The target is the small subunit of bacterial exodeoxyribonuclease 7.

Target sequence: MAGTSAAGSRVRFEDALRDLEETVQRLESGELSLEDALAAFERGVGLVRVLNEKLAEVEQRVEVLMRDSQGRLRTRPLDAESE

Starting binder sequence: MLSEEEIKKLRKILEEYRKKTKEFLRRAFLSFLKILSKIVPSSSKELRSILRSAIEMFLESSKNGDESLYKIREYLKKFVKAFEKEQKK

Co-folded model of the target and the binder:
Amino acid sequence: MAGTSAAGSRVRFEDALRDLEETVQRLESGELSLEDALAAFERGVGLVRVLNEKLAEVEQRVEVLMRDSQGRLRTRPLDAESE
Amino acid sequence: MLSEEEIKKLRKILEEYRKKTKEFLRRAFLSFLKILSKIVPSSSKELRSILRSAIEMFLESSKNGDESLYKIREYLKKFVKAFEKEQKK
Repeated sequence: MAGTSAAGSRVRFEDALRDLEETVQRLESGELSLEDALAAFERGVGLVRVLNEKLAEVEQRVEVLMRDSQGRLRTRPLDAESE
Repeated sequence: MLSEEEIKKLRKILEEYRKKTKEFLRRAFLSFLKILSKIVPSSSKELRSILRSAIEMFLESSKNGDESLYKIREYLKKFVKAFEKEQKK
């Protein structure tokens, strides 16, 4: 079953984002114990790290595609531009 | 083969997702602080100092990217361990 091979990164990204939303909602409920709240916060931080890593990978591929499609002038990294 | 216009649209989509993830983490952090504020109303000054440092690091994360978020995580782990020691007394 190779249904995710063509658009799998987008689907996995949305799953991680949905998990982050659910984690935030659990914290917002105010029903978690201290230990469970810490675990939920740590899970949220981990999900943000994963999402940011996937975003960085996509940004790199965009730089490659820009180089390939329009030539050679767009070799500068995207993240060097942002800050 | 993507055009320059399509690449600009993709960059905007990536920026929107980045904003979304930061907003969700901000909400999670604020909710966690609300829980802490109910549990440690009269905690020791050391525990409150650790919490203050975590808040300051979280506020700086919007300027410095994701590395500050990992530092906040480590500060909060120390806070929980210190809080558990206080309960054992």

All structures and binding outcomes described here were predicted by computer, and none was measured.

## Variant 1: L69E

L69E made the binder rank worse than the starting design. In the binder's third helix, L69 had rested against target V48. The glutamate variant could not be placed reliably on the target, probably because a charged group is a poor partner for valine.

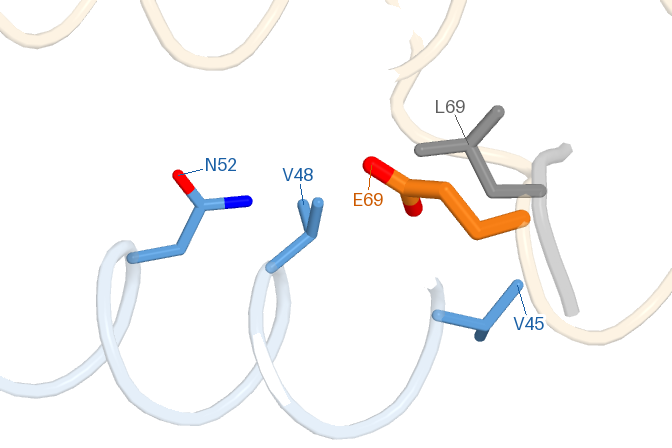
Binder L69E near target V45, V48 and N52, with the old side chain gray, the new one orange and target residues blue. Throughout, dashed lines are the polar contacts of just the one model drawn; the text counts only contacts that most of the models share.

## Variant 2: R18I and Y70E

Together, R18I and Y70E gave a poorer predicted binder than the start. R18, in the binder's first helix, had only grazed target N52 and L55, while binder Y70 had leaned on target R49 and hydrogen-bonded to it. The new complex was too uncertain to interpret, and neither change could be blamed alone.

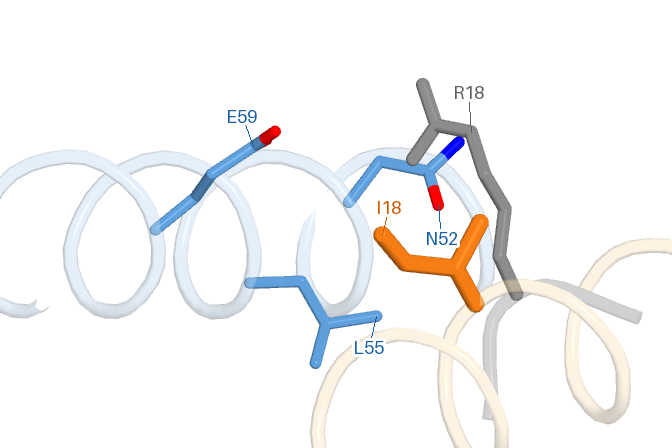
Binder R18I with target N52, L55 and E59.

## Variant 3: R27H

R27H scored below the starting design. Binder R27, in the first helix, had lain against target V24 and formed a salt bridge with target E28. Histidine is shorter and mostly uncharged, so it probably could not preserve that pairing, though no dependable structure emerged to check this.

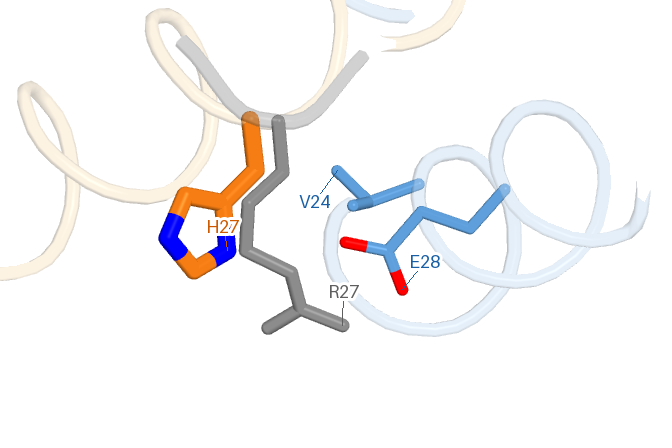
Binder R27H with target V24 and E28.

## Variant 4: Y17D

Predicted binding was weaker with Y17D. The ring of binder Y17 had covered target F13, L17 and L55, a hydrophobic patch. Aspartate offers little surface and is costly to take out of water, which may explain why the binding arrangement became uncertain.

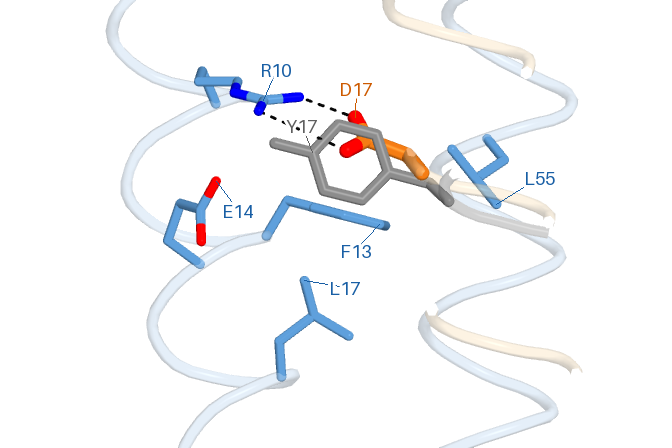
Binder Y17D with target F13, L17, L55 and nearby residues.

## Variant 5: F32H

F32H ranked worse than the start. Binder F32, farther along the first helix, had sat against target A37 and L38, and its replacement left the complex poorly defined. Histidine keeps a ring but adds polar nitrogens, suggesting that this site needed hydrophobic character as well as a flat shape.

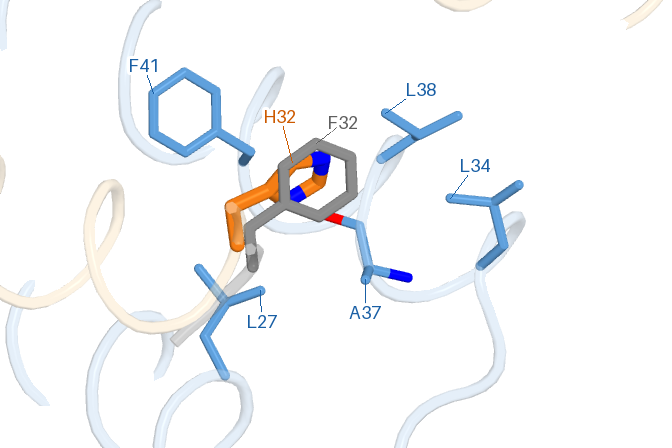
Binder F32H with target A37, L38 and nearby residues.

## Variant 6: R27S

R27S was also a poorer predicted binder, with no trustworthy placement on the target. Serine has neither arginine's reach across target V24 nor its charge for target E28. Together with the histidine result, this pointed to a need for a long, positive side chain at binder position 27.

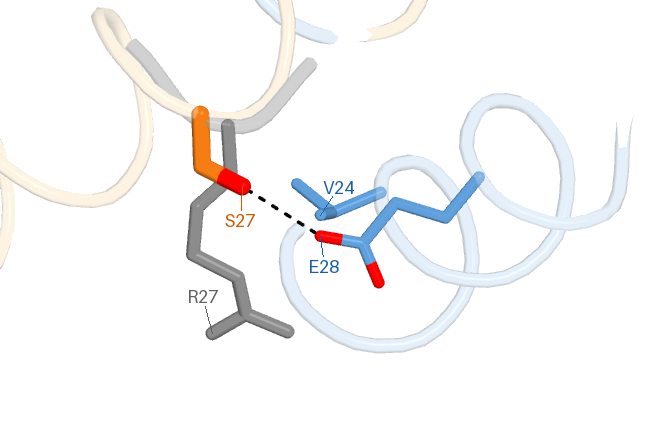
Binder R27S with target V24 and E28.

## Variant 7: T21D

With T21D, the design scored below the start. Binder T21 had touched target L51 from the middle of the first helix. The variant's geometry was unresolved, but a carboxylate pressed against leucine would probably shed water without gaining a polar partner.

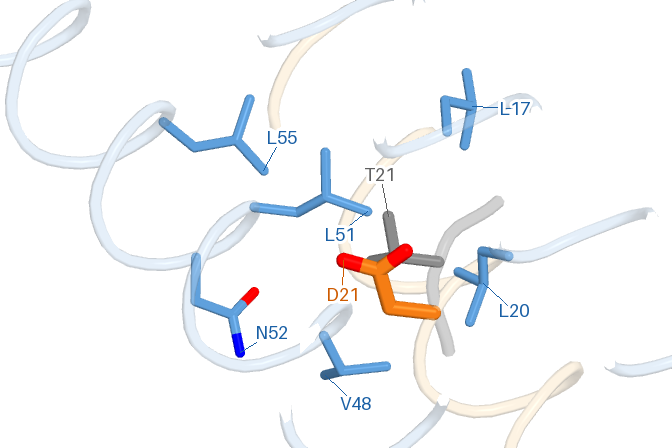
Binder T21D with target V48, L51 and nearby residues.

## Variant 8: A28E

A28E weakened predicted binding. The small binder A28 had only just reached target V24, L27 and F41. Glutamate gave no reliable complex, plausibly because it brought a charge into these nonpolar surroundings.

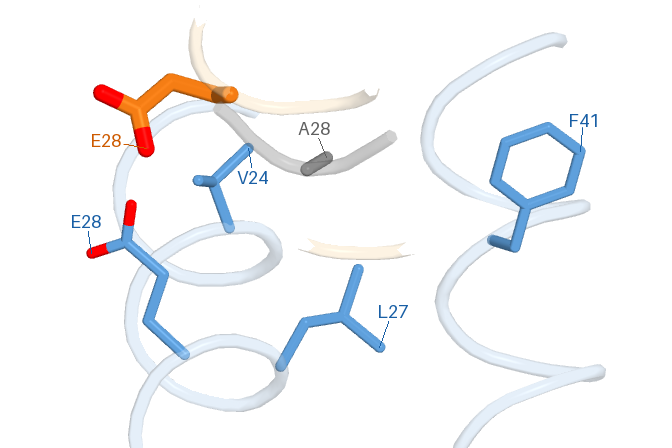
Binder A28E with target V24, L27, E28 and F41.

## Variant 9: L10V and Y17F

The pair L10V and Y17F ranked about level with the start and was not kept. Shortening binder L10 loosened its contact with target V62, whereas binder F17 still covered target F13, L17 and L55, suggesting that the ring mattered more than tyrosine's hydroxyl. Elsewhere, binder D66 no longer nestled against target N52.

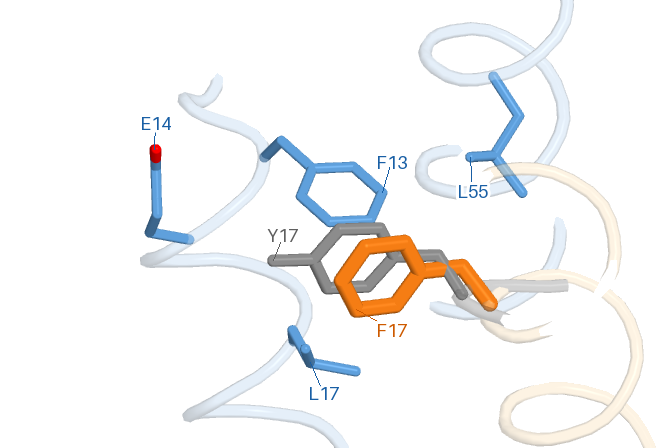
Binder Y17F with target F13, E14, L17 and L55.

## Variant 10: A28L

A28L scored far above the start and became the best design so far. Where alanine had skimmed target V24, L27 and F41, leucine pressed against them and also reached target G44 and V45. It seems to have filled a hydrophobic hollow, left open partly because glycine has no side chain. Given the glutamate result, the added bulk apparently had to be nonpolar.

Other contacts shifted too. Binder I35 met target L27, binder V80 met target L34, and binder R73 formed a salt bridge with target E42. Binder L2 lost target L65, and binder D66 lost its contact and hydrogen bond with target N52.

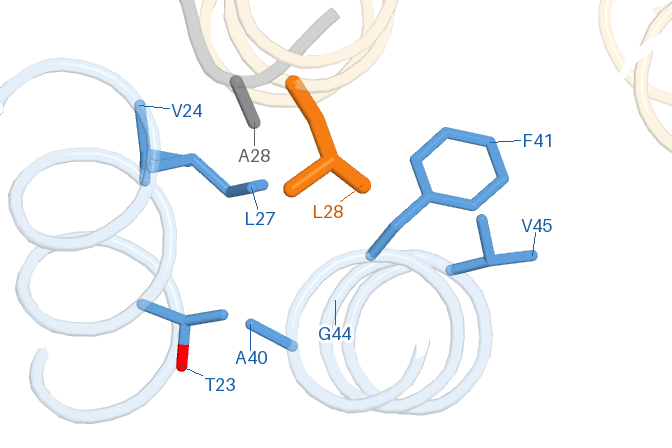
Binder A28L with target V24, L27, F41, G44, V45 and nearby residues.

## Variant 11: R18Q and S31A

Adding R18Q and S31A to the A28L design left predicted binding about the same, and neither was retained. In that design, binder R18 lay against target L55 and formed a salt bridge with target E59. Glutamine kept the former contact and replaced the bridge with a hydrogen bond, so the charge appeared dispensable. Binder A31, like serine before it, touched target L27 and E28.

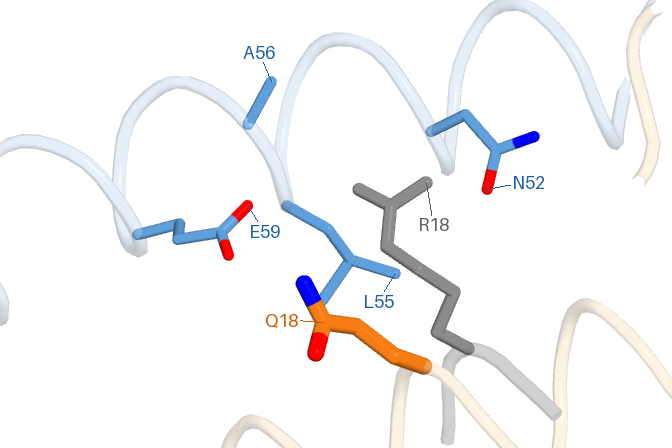
Binder R18Q with target N52, L55, A56 and E59.

## Variant 12: T21V and F29I

T21V with F29I gave a better predicted binder than A28L alone, and both were carried forward in the best design so far. Binder position 21 still met target V48 and L51, binder position 29 still met target F41, and binder V80 lost target L34. These contacts did not explain the gain. Swapping threonine's hydroxyl for a methyl may have suited the nonpolar site, consistent with the aspartate result, but neither change was tested alone.

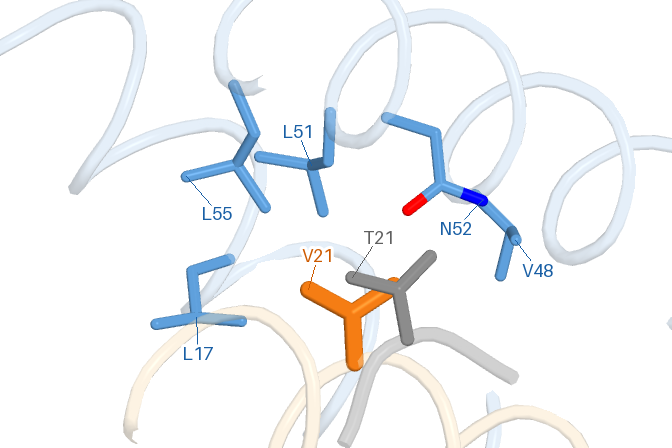
Binder T21V with target V48, L51 and nearby residues.

## Variant 13: Y70F

Y70F ranked alongside the best design so far and was not adopted. By this stage, binder Y70 merely brushed target V48 and N52. Phenylalanine settled against target V45, V48 and R49, and binder V80 regained target L34, yet the added contact brought no clear predicted benefit.

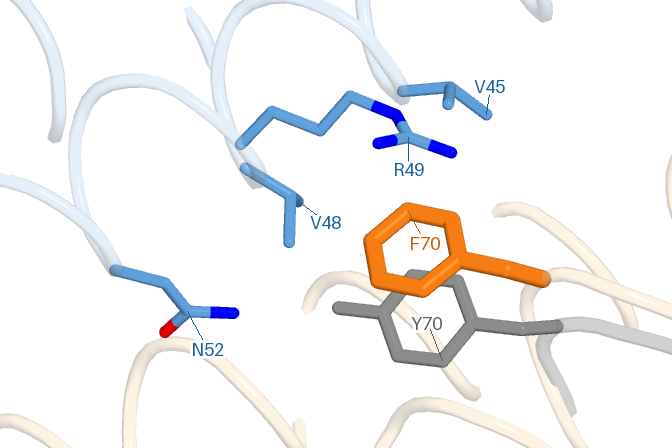
Binder Y70F with target V45, V48, R49 and N52.

## Variant 14: M1H and I39E

The combination of M1H and I39E scored below the best design so far. Binder position 1 had no lasting target contact with either residue. Binder I39 had rested on target L34, which glutamate hardly reached, although binder I35 gained contact with target A37. Losing the hydrophobic contact at the end of the first helix was the likelier cause, but the changes were not separated.

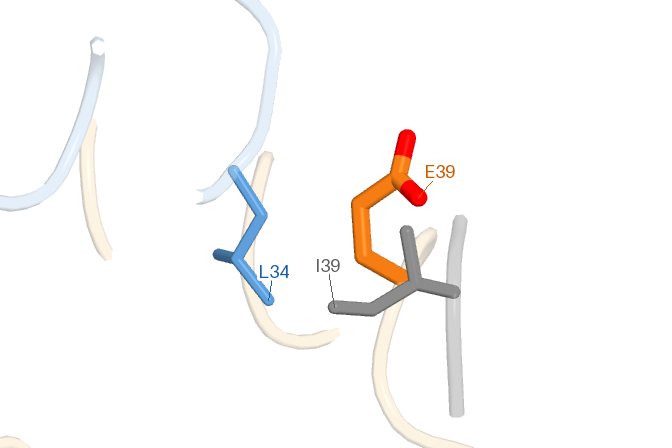
Binder I39E with target L34.

## Variant 15: S31A

On its own, S31A scored about the same as the best design so far and was set aside. Both serine and alanine fitted against target L27 and E28, suggesting again that the binder's hydroxyl contributed little here.

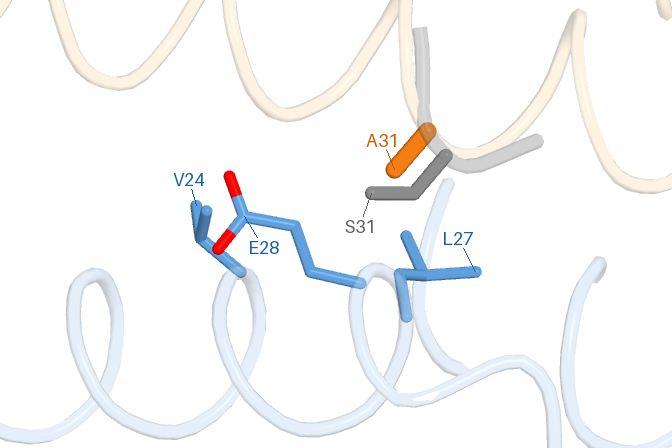
Binder S31A with target V24, L27 and E28.

## Variant 16: E4P

Predicted binding was essentially unchanged by E4P, which was not kept. Neither residue made a steady contact with the target. Proline often disrupts helices, but binder position 4 lay at the start of the first helix, where it is usually tolerated.

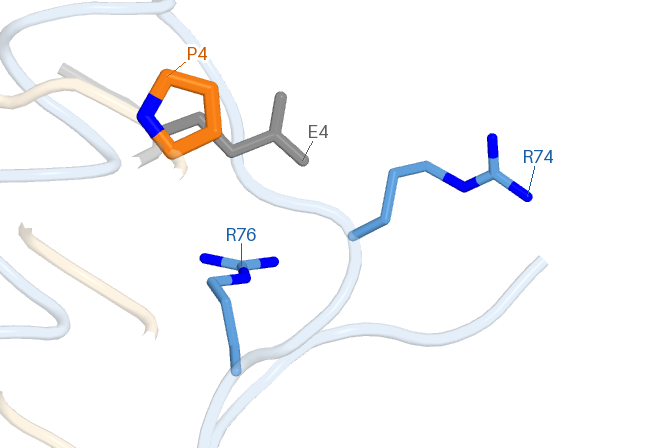
Binder E4P with target R74 and R76.

## Variant 17: R73H

R73H tied roughly with the best design so far and was not carried forward. In the third helix, binder R73 had touched target F41 and V45 and formed a salt bridge with target E42, but it also sat near the positive target R49. Histidine kept the nonpolar contacts and both touched and hydrogen-bonded to target E42. Relief from repulsion may have offset the lost salt bridge.

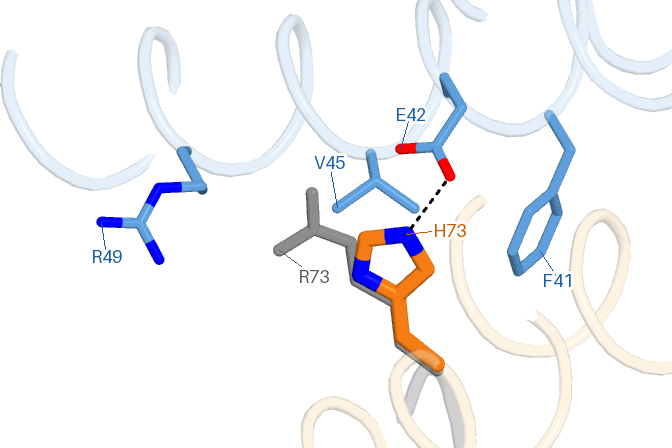
Binder R73H with target F41, E42, V45 and R49.

## Variant 18: K19R

K19R ranked about the same as the best design so far and was left out. This first-helix change preserved the positive charge, and neither side chain held a persistent contact with the target.

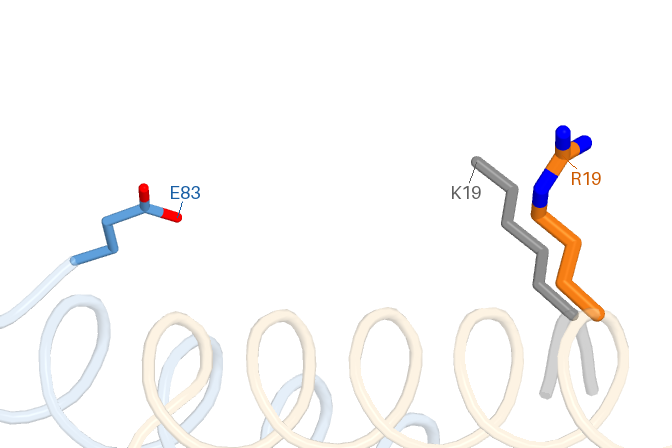
Binder K19R with target E83.

## The final design and the target's preferences

The best design overall was variant 12, carrying T21V, A28L and F29I. It ranked far better than the start, with a confidently predicted interface.

Final binder sequence: MLSEEEIKKLRKILEEYRKKVKEFLRRLILSFLKILSKIVPSSSKELRSILRSAIEMFLESSKNGDESLYKIREYLKKFVKAFEKEQKK

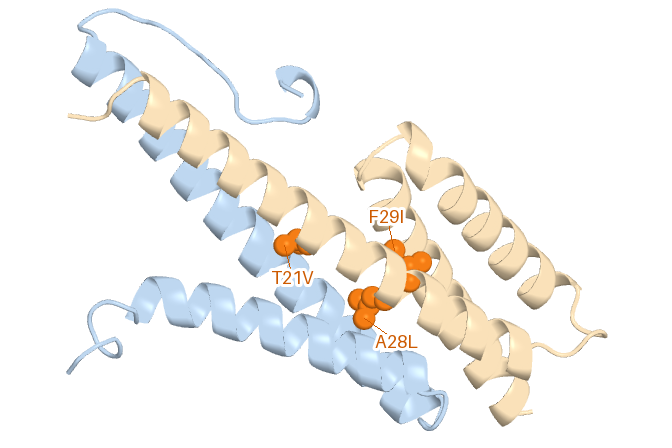
The final complex, with the target pale blue, the binder pale orange and side chains differing from the start shown as orange spheres.

The predictions favored a long hydrophobic face on the binder's first helix. The clearest gain came from leucine at binder position 28, against target V24, L27, F41, G44 and V45. They also favored an aromatic ring at binder 17 for target F13, L17 and L55, and phenylalanine over histidine at binder 32 for target L34, A37, L38 and F41. Valine at binder 21 and isoleucine at 29 were favored as a pair. Leucine at binder 69 and probably isoleucine at 39 were worth preserving. Binder I7, L14, F24, L25, L76, V80 and F83 extended the modelled interface but were never varied.

Among the charged contacts, the predictions favored keeping binder R27 opposite target E28, while binder positions 18 and 73 tolerated neutral hydrogen-bonding replacements. Above all, they argued against acidic side chains facing the target's hydrophobic surface, as at binder positions 17, 21, 28 and 69.